Student: The target is lipid A biosynthesis lauroyl acyltransferase from Sphingomonadales.

Its sequence: MLSNPFLFTLLRILPASLASWLGGWLSANIARKSMKLRDERARRNLAILRPDLDDATREAMLTRRWFNLGRTMAELTNIDRLIDNDHVTVEDGDGYRRVLDGPGPLIALSVHLGNWDLLAAHIKASTDRPGLGIYDPPEDPRQAAMLKRARSSYMGEAITGDGAARGVLKHLAGRDRATLYILLDERRDRQVWFPRFGRDLPPSGNLSVALRLARKVGARFLPFYLIRSEGPHFRVHWHPPLDPALLSDDRIMDQVDAFLGKACVDHADQWLALHDMDLAAPVAAVAAAREEGAGGGMAG

The starting minibinder: GPEDYPQLFEKIFTFRDDKGNKAILRFRLFKMGENKFIFVIDFLHLGKTKRLSIELNSKDPDDLEFLKFAFAAFGN

Here is the predicted structure of the unmutated complex.
Amino acid sequence: MLSNPFLFTLLRILPASLASWLGGWLSANIARKSMKLRDERARRNLAILRPDLDDATREAMLTRRWFNLGRTMAELTNIDRLIDNDHVTVEDGDGYRRVLDGPGPLIALSVHLGNWDLLAAHIKASTDRPGLGIYDPPEDPRQAAMLKRARSSYMGEAITGDGAARGVLKHLAGRDRATLYILLDERRDRQVWFPRFGRDLPPSGNLSVALRLARKVGARFLPFYLIRSEGPHFRVHWHPPLDPALLSDDRIMDQVDAFLGKACVDHADQWLALHDMDLAAPVAAVAAAREEGAGGGMAG
Amino acid sequence: GPEDYPQLFEKIFTFRDDKGNKAILRFRLFKMGENKFIFVIDFLHLGKTKRLSIELNSKDPDDLEFLKFAFAAFGN
């Protein structure tokens, strides 16, 4: 969708709300029909995550998820307009501002909920802190190029691997109150390893990197996420900062996993990675497959 | 203009903006020749019309893929 310049132009000339709706409609009514395997994986995972709901309710959630994801993809062309026109609000905005105004570097941790590029743009727009983002590009080069173009104004680009870690460290250590934005539910070895959902899994590659960086530079963690409330309107939720000087790695990982994992369960109809797991598979088989992949933390 | 050619389909969406004003989004495809088409989008809002159009050649693989998408999305 975004790789087509004509469609990109269309989404830019429409009002942002209409462009968002059109993206949702096309996703739910057209794209879904060509992605049966992903839809079935999402259905299986949702049944495991939300056994409290009946089949009809879960099916409605899956349909809303297709609509929400389509909205998010279309909204990438209008991130600037969504920020400028106050489409994002913050839960406990005064507390949030006090955290952002506080001293020292921050590592902001999130997942692919709502519109994660808008969340990156939001935190950049909400503070004078120098910002940098880390993300893994999609495997399709055309999608990767289009997303890079859409992101060019509001998100730094980081290369995964040891060289990228050094550049990120320079950013965090070289500037007062620098902020790093990291998504934890990245696809690795064709699956996501975060949130854990009660599985005994090794930590995600990005969470492991984040822990090492935070201890090296004295950064605190800010877990947060952005949820679509209605149409192209959103609300940011955040956890009080977690300080590695005060908490063990295990306690930080558990609290981050609890906070963001609950958000993914509660808002599974806005979560991109719902189809990028096999929650029914035995944990040992998943862990063995990751170890055979050798490059453990590398994007798949 | 494009309306001088045979129309293959028309799809109309009606919306309301944040202030309740009516907006119309109209997708049309016209056949200009054996392998030539023009896809037209009109956005009608607040008494004004914005138009976007693209000429397509079904012998071009990228244009053929777009035509298939357009028929699937708007042709029924």

Every structure and every effect on binding discussed here is computed, not measured.

What happens with the binder mutations L25A and I41A?

Tutor: Binding is predicted to stay about the same, so the starting design stands. On strand 2, L25 lies against target L14 and L22, while A25 has no stable contact. On strand 3, I41 meets target F6 and L10, while A41 only grazes L10. Other binder contacts with target F6 and L7 also go. New ones may compensate: binder F13 reaches target L22, and binder D18 hydrogen-bonds to target H233.

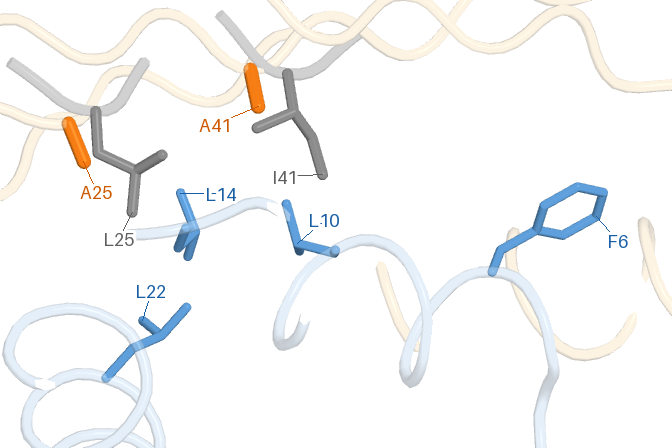
L25A and I41A, with old side chains in gray, new ones in orange, and target F6, L10, L14 and L22 in blue. Here and below, any dashes link polar atoms that lie close in one sampled model; a bond that most other predictions lack is treated as absent in the text.

Student: What about F13L together with F43I?

Tutor: This pair is predicted to improve binding greatly, and it becomes the best design so far. On strand 1, leucine keeps the phenylalanine's contacts with target W21 and W25. On strand 3, position 43 shifts from target L14, P15 and L18 to I13 and L14. Binder H45 takes up target P15, binder L25 trades target L14 for L18, and binder D18 hydrogen-bonds to target H233. Smaller hydrophobic side chains may let the sheet sit more comfortably against the target's helices, though neither mutation can be credited alone.

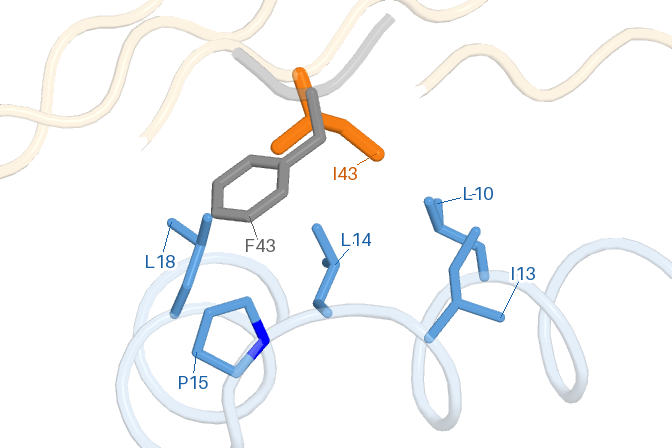
F43I beside target L10, I13, L14, P15 and L18.

Student: With those two in place, how does F66Y fare?

Tutor: It is predicted to impair binding and is dropped. F66, on the binder's helix, rests against target F6 and L7. Tyrosine keeps F6 but exchanges L7 for N4. Its added hydroxyl is probably awkward beside these nonpolar residues, since burying such a group without a hydrogen-bond partner is costly.

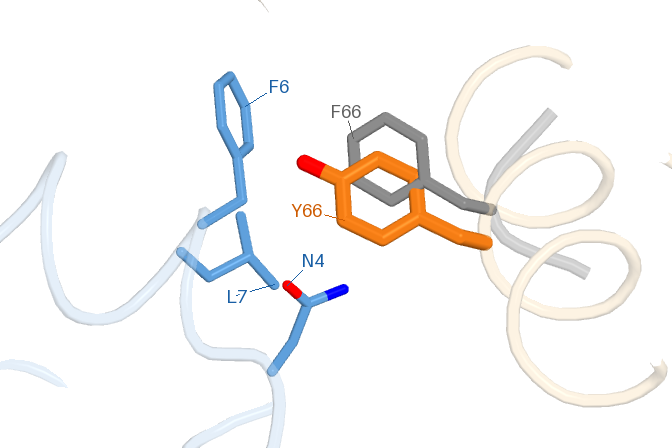
F66Y with target N4, F6 and L7.

Student: And I41V?

Tutor: Valine is predicted to improve binding, so it joins the best design so far. Although one carbon smaller, it still touches target F6 and L10, and binder F27 gains a contact with target L22. Valine suits a strand, and it may be just large enough to cover this patch, which the earlier alanine hardly reaches, while leaving its neighbors more room.

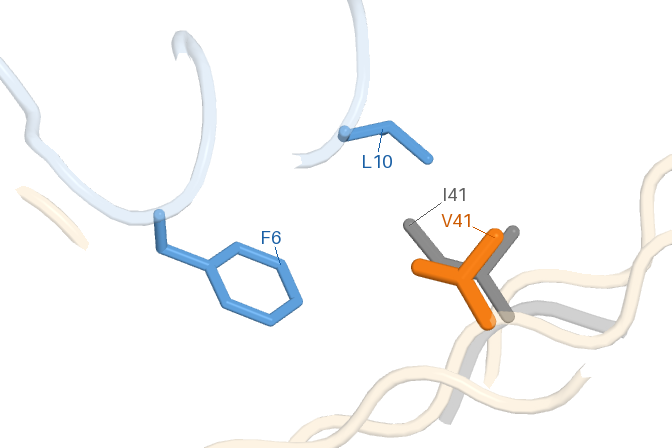
I41V with target F6 and L10.

Student: What do L25P and E65M do?

Tutor: They are predicted to impair binding severely, and neither is kept. Proline loses the leucine's contacts with target L18 and L22, methionine loses the helix glutamate's faint contact with target R142, and binder I43 leaves target I13. I suspect the proline, because it lacks the backbone NH used in strand pairing, and the variant with alanine there is tolerated. The pair does not isolate it, however.

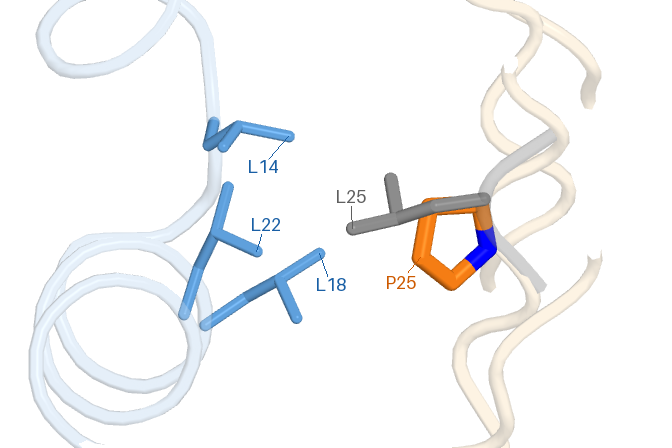
L25P near target L14, L18 and L22.

Student: How about K36S and P61E?

Tutor: Predicted binding hardly moves, and the best design so far stays. Position 36 on strand 3 and position 61 on the helix make no lasting contact with the target before or after, which probably explains why their charges matter little.

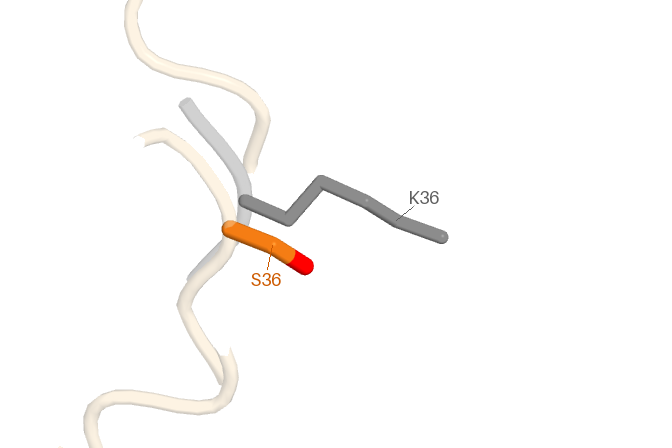
K36S, with no target residue near enough to draw.

Student: What comes of F15P with I54N?

Tutor: This variant is predicted to improve binding, and both mutations carry forward. In the binder's loop, proline keeps the contacts with target L18 and W21 but gives up S17. Binder D17 now touches target L18, and binder D18 settles against target S17 with a backbone hydrogen bond. On strand 4, N54 meets target F6 as isoleucine does. There are losses too: binder L25 leaves target L18 and L22, and binder I43 leaves target I13. Proline may hold the loop in a useful shape, but its share cannot be separated from the asparagine's.

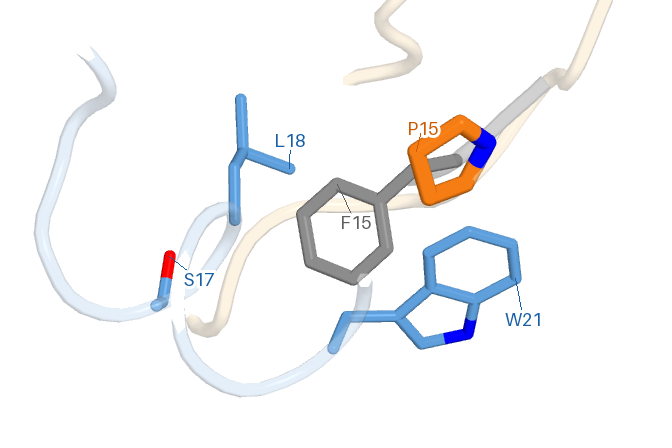
F15P with target S17, L18 and W21.

Student: Does G1S with N54T change anything?

Tutor: No real change in binding is predicted, so neither is adopted. The binder's first residue has no stable target contact in either form. Threonine touches target F6 just as asparagine does, suggesting that position 54 accepts more than one side chain.

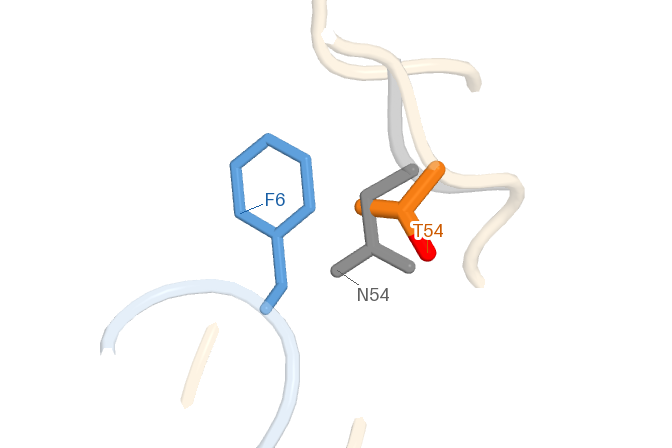
N54T beside target F6.

Student: What about D18E in the binder's loop?

Tutor: It is predicted to leave binding much as it is, and D18 stays. The longer glutamate keeps the hydrogen bond to target H233 and lies against both H233 and S17. However, the backbone hydrogen bond to S17 disappears, as does the contact between binder H45 and target P15. Either acid seems able to serve the histidine.

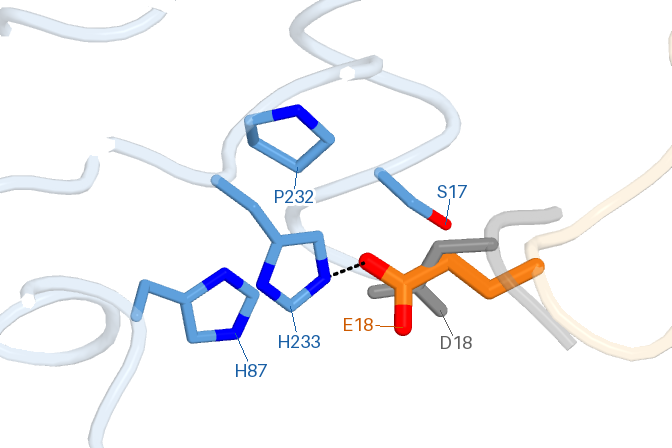
D18E among target S17, H87, P232 and H233.

Student: And K50Y?

Tutor: Tyrosine here is predicted to impair binding sharply, so it is discarded. K50, on strand 4, only brushes target I13. The ring reaches target L14, P15 and L18, and the whole binder shifts. Its loop finds new partners: binder P15 meets target W25, D17 meets target W21, and D18 forms a salt bridge with target R71. Meanwhile binder K11, L13 and P15 lose target W25, W21 and L18, respectively. The bulky ring seems to gain its contacts by displacing a better arrangement.

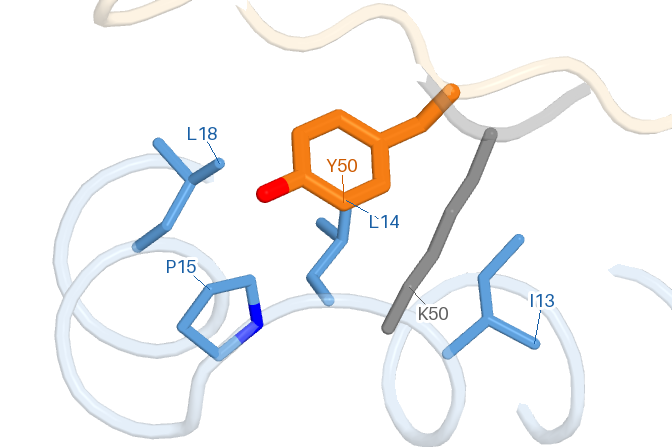
K50Y with target I13, L14, P15 and L18.

Student: What if D18F is combined with F66Y?

Tutor: The combination is predicted to impair binding and is set aside. Binder F18 touches target E230 and H233, but the aspartate's hydrogen bonds to target S17 and H233 are gone. Binder Y66 again loses target L7. Because F66Y is unfavorable by itself in an earlier design, the cost of D18F remains uncertain.

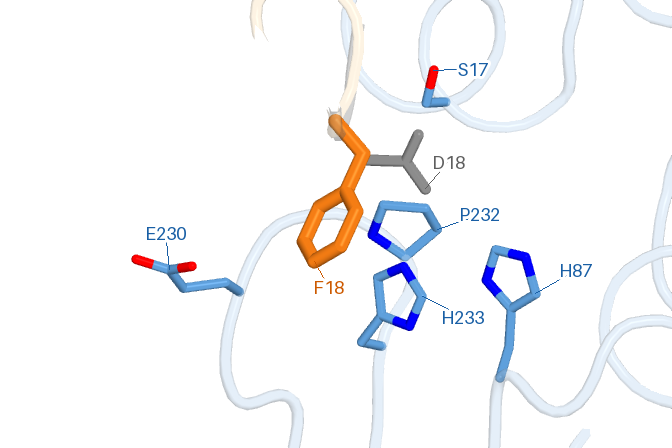
D18F among target S17, H87, E230, P232 and H233.

Student: How do K11E and S53M compare?

Tutor: Binding is predicted to be about equal, so the best design so far holds. On strand 1, glutamate loses the lysine's contact with target W25, and binder A73 also leaves target I30. Position 53, on strand 4, only skims target F6 with either residue. Neither lost contact appears essential.

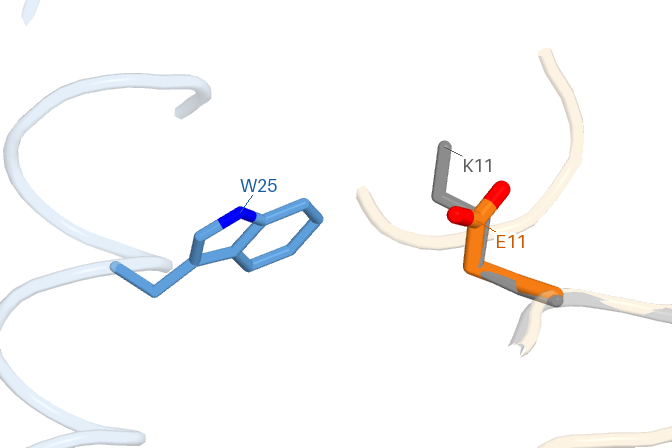
K11E beside target W25.

Student: What about F39I with E65L?

Tutor: These are predicted to be roughly neutral for binding and are not retained. On strand 3, isoleucine preserves the contact with target F6. Binder E65 forms a salt bridge with target R142 in the best design so far, and leucine loses it. New contacts from binder D18 to target P232 and binder F27 to target L10 may offset that, or the bridge may contribute little.

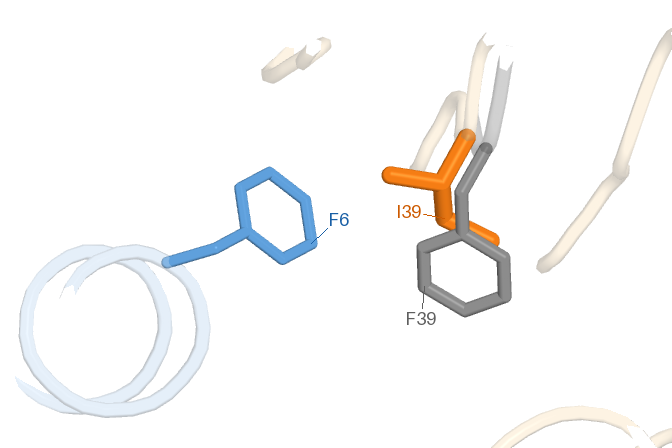
F39I beside target F6.

Student: And G33S paired with N54T?

Tutor: Little difference in binding is predicted, and both are left out. Binder position 33 sits in a loop, without stable target contact either way. Threonine again keeps target F6, and binder D18 adds packing against target H233 to no evident benefit.

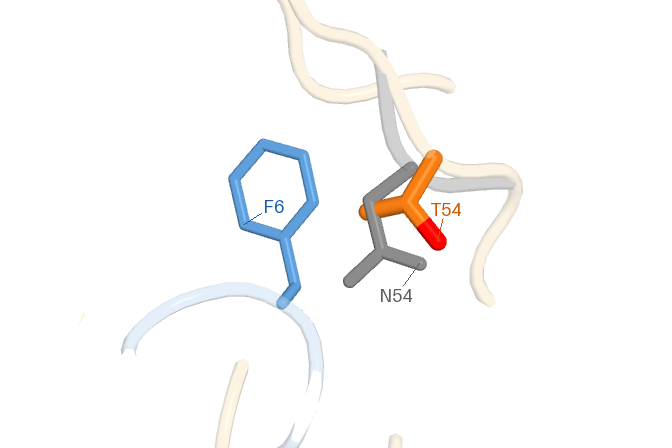
N54T, from the variant with G33S, beside target F6.

Student: What happens with D17L and F74E?

Tutor: Together they are predicted to impair binding, so neither carries forward. In the loop, leucine extends the aspartate's contact with target L18 to S17 and W21. Next door, binder D18 swaps its backbone hydrogen bond to target S17 for another hydrogen bond to that residue, and its packing moves to target E230 and H233. Binder H45 loses target L18. On the helix, glutamate abandons the phenylalanine's contact with target L26. A charge is a plausible misfit beside that leucine, but the rearranged loop could also be responsible.

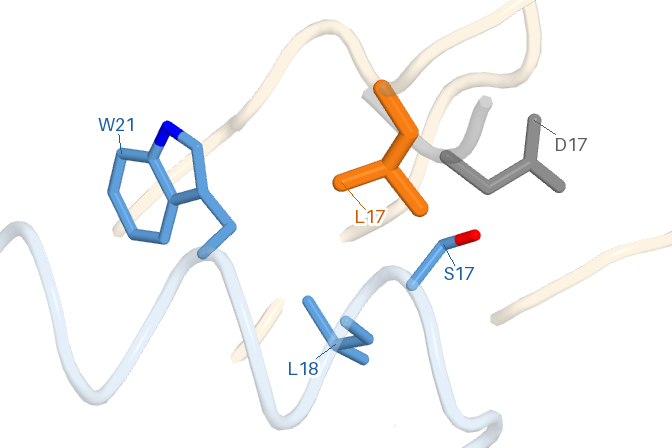
D17L with target S17, L18 and W21.

Student: How about K50I and F74W?

Tutor: Predicted binding is essentially unchanged, and the pair is not taken up. Isoleucine rests properly against target I13, without the shift seen with tyrosine. Tryptophan keeps target L26 and adds W25. Both suit this nonpolar surface, and the contacts do not explain why the extra packing brings no gain.

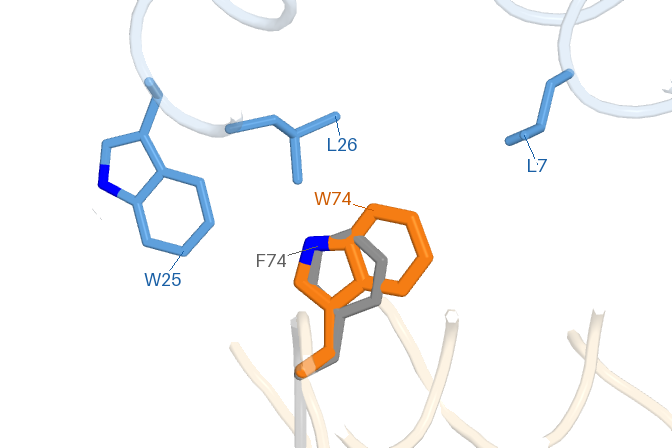
F74W with target L7, W25 and L26.

Student: What does E65W do?

Tutor: It is predicted neither to improve nor to impair binding appreciably, so E65 stays. Tryptophan exchanges the salt bridge to target R142 for packing against target N4 and L7. Binder D18 also gains packing on target H233, and binder F74 on target W25. The exchange appears about even.

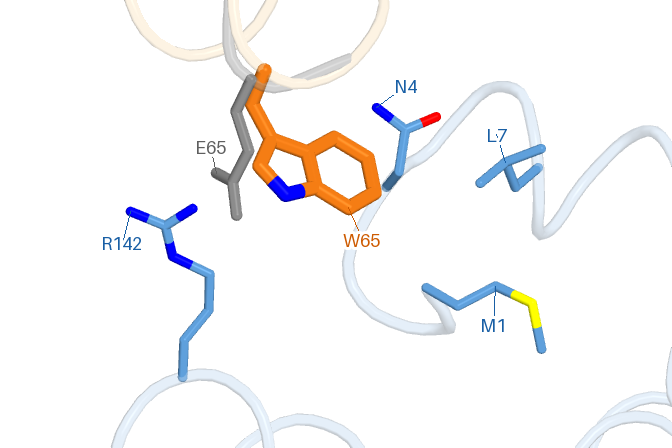
E65W with target M1, N4, L7 and R142.

Student: Which design comes out best overall?

Tutor: The one carrying F13L, F15P, I41V, F43I and I54N. It is predicted to bind far better than the start, and its interface is modelled with confidence.

Its sequence: GPEDYPQLFEKILTPRDDKGNKAILRFRLFKMGENKFIFVVDILHLGKTKRLSNELNSKDPDDLEFLKFAFAAFGN

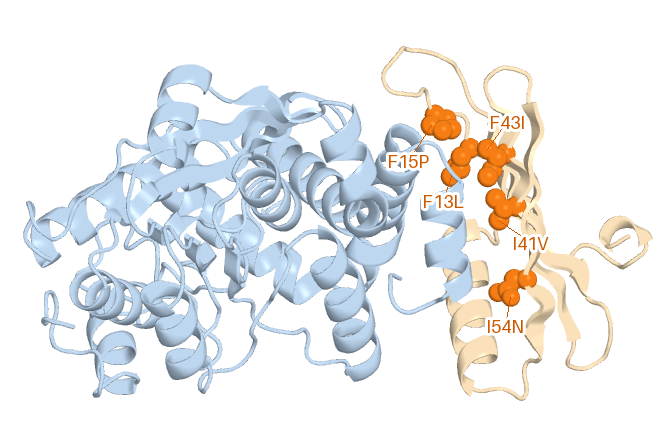
The final complex, with the target in pale blue, the binder in pale orange, and side chains that differ from the start as orange spheres.

Student: So what does this target want from a binder?

Tutor: The predictions favor a broad hydrophobic face, with moderately sized aliphatic side chains on the sheet. Binder L13 covers target W21 and W25, V41 covers target F6 and L10, I43 meets target L14, and L52 spans target F6, T9, L10 and I13. On the binder's helix they favor nonpolar rings, with F66 against target N4, F6 and L7, and F69 and F74 against target L26.

In the binder's loop, the favored arrangement has proline at 15, which arrives together with N54, and an acid at 18 that hydrogen-bonds to target H233. Binder D62 and E65 pair with target R142, although the bridge from 65 is replaceable.

The predictions argue against tyrosine at binder positions 50 and 66. Less certainly, since they come in pairs of mutations, they disfavor proline at strand position 25 and a negative charge at 74. Extra bulk alone brings no predicted gain, so they favor side chains that cover the target's nonpolar helices without pushing the binder out of place.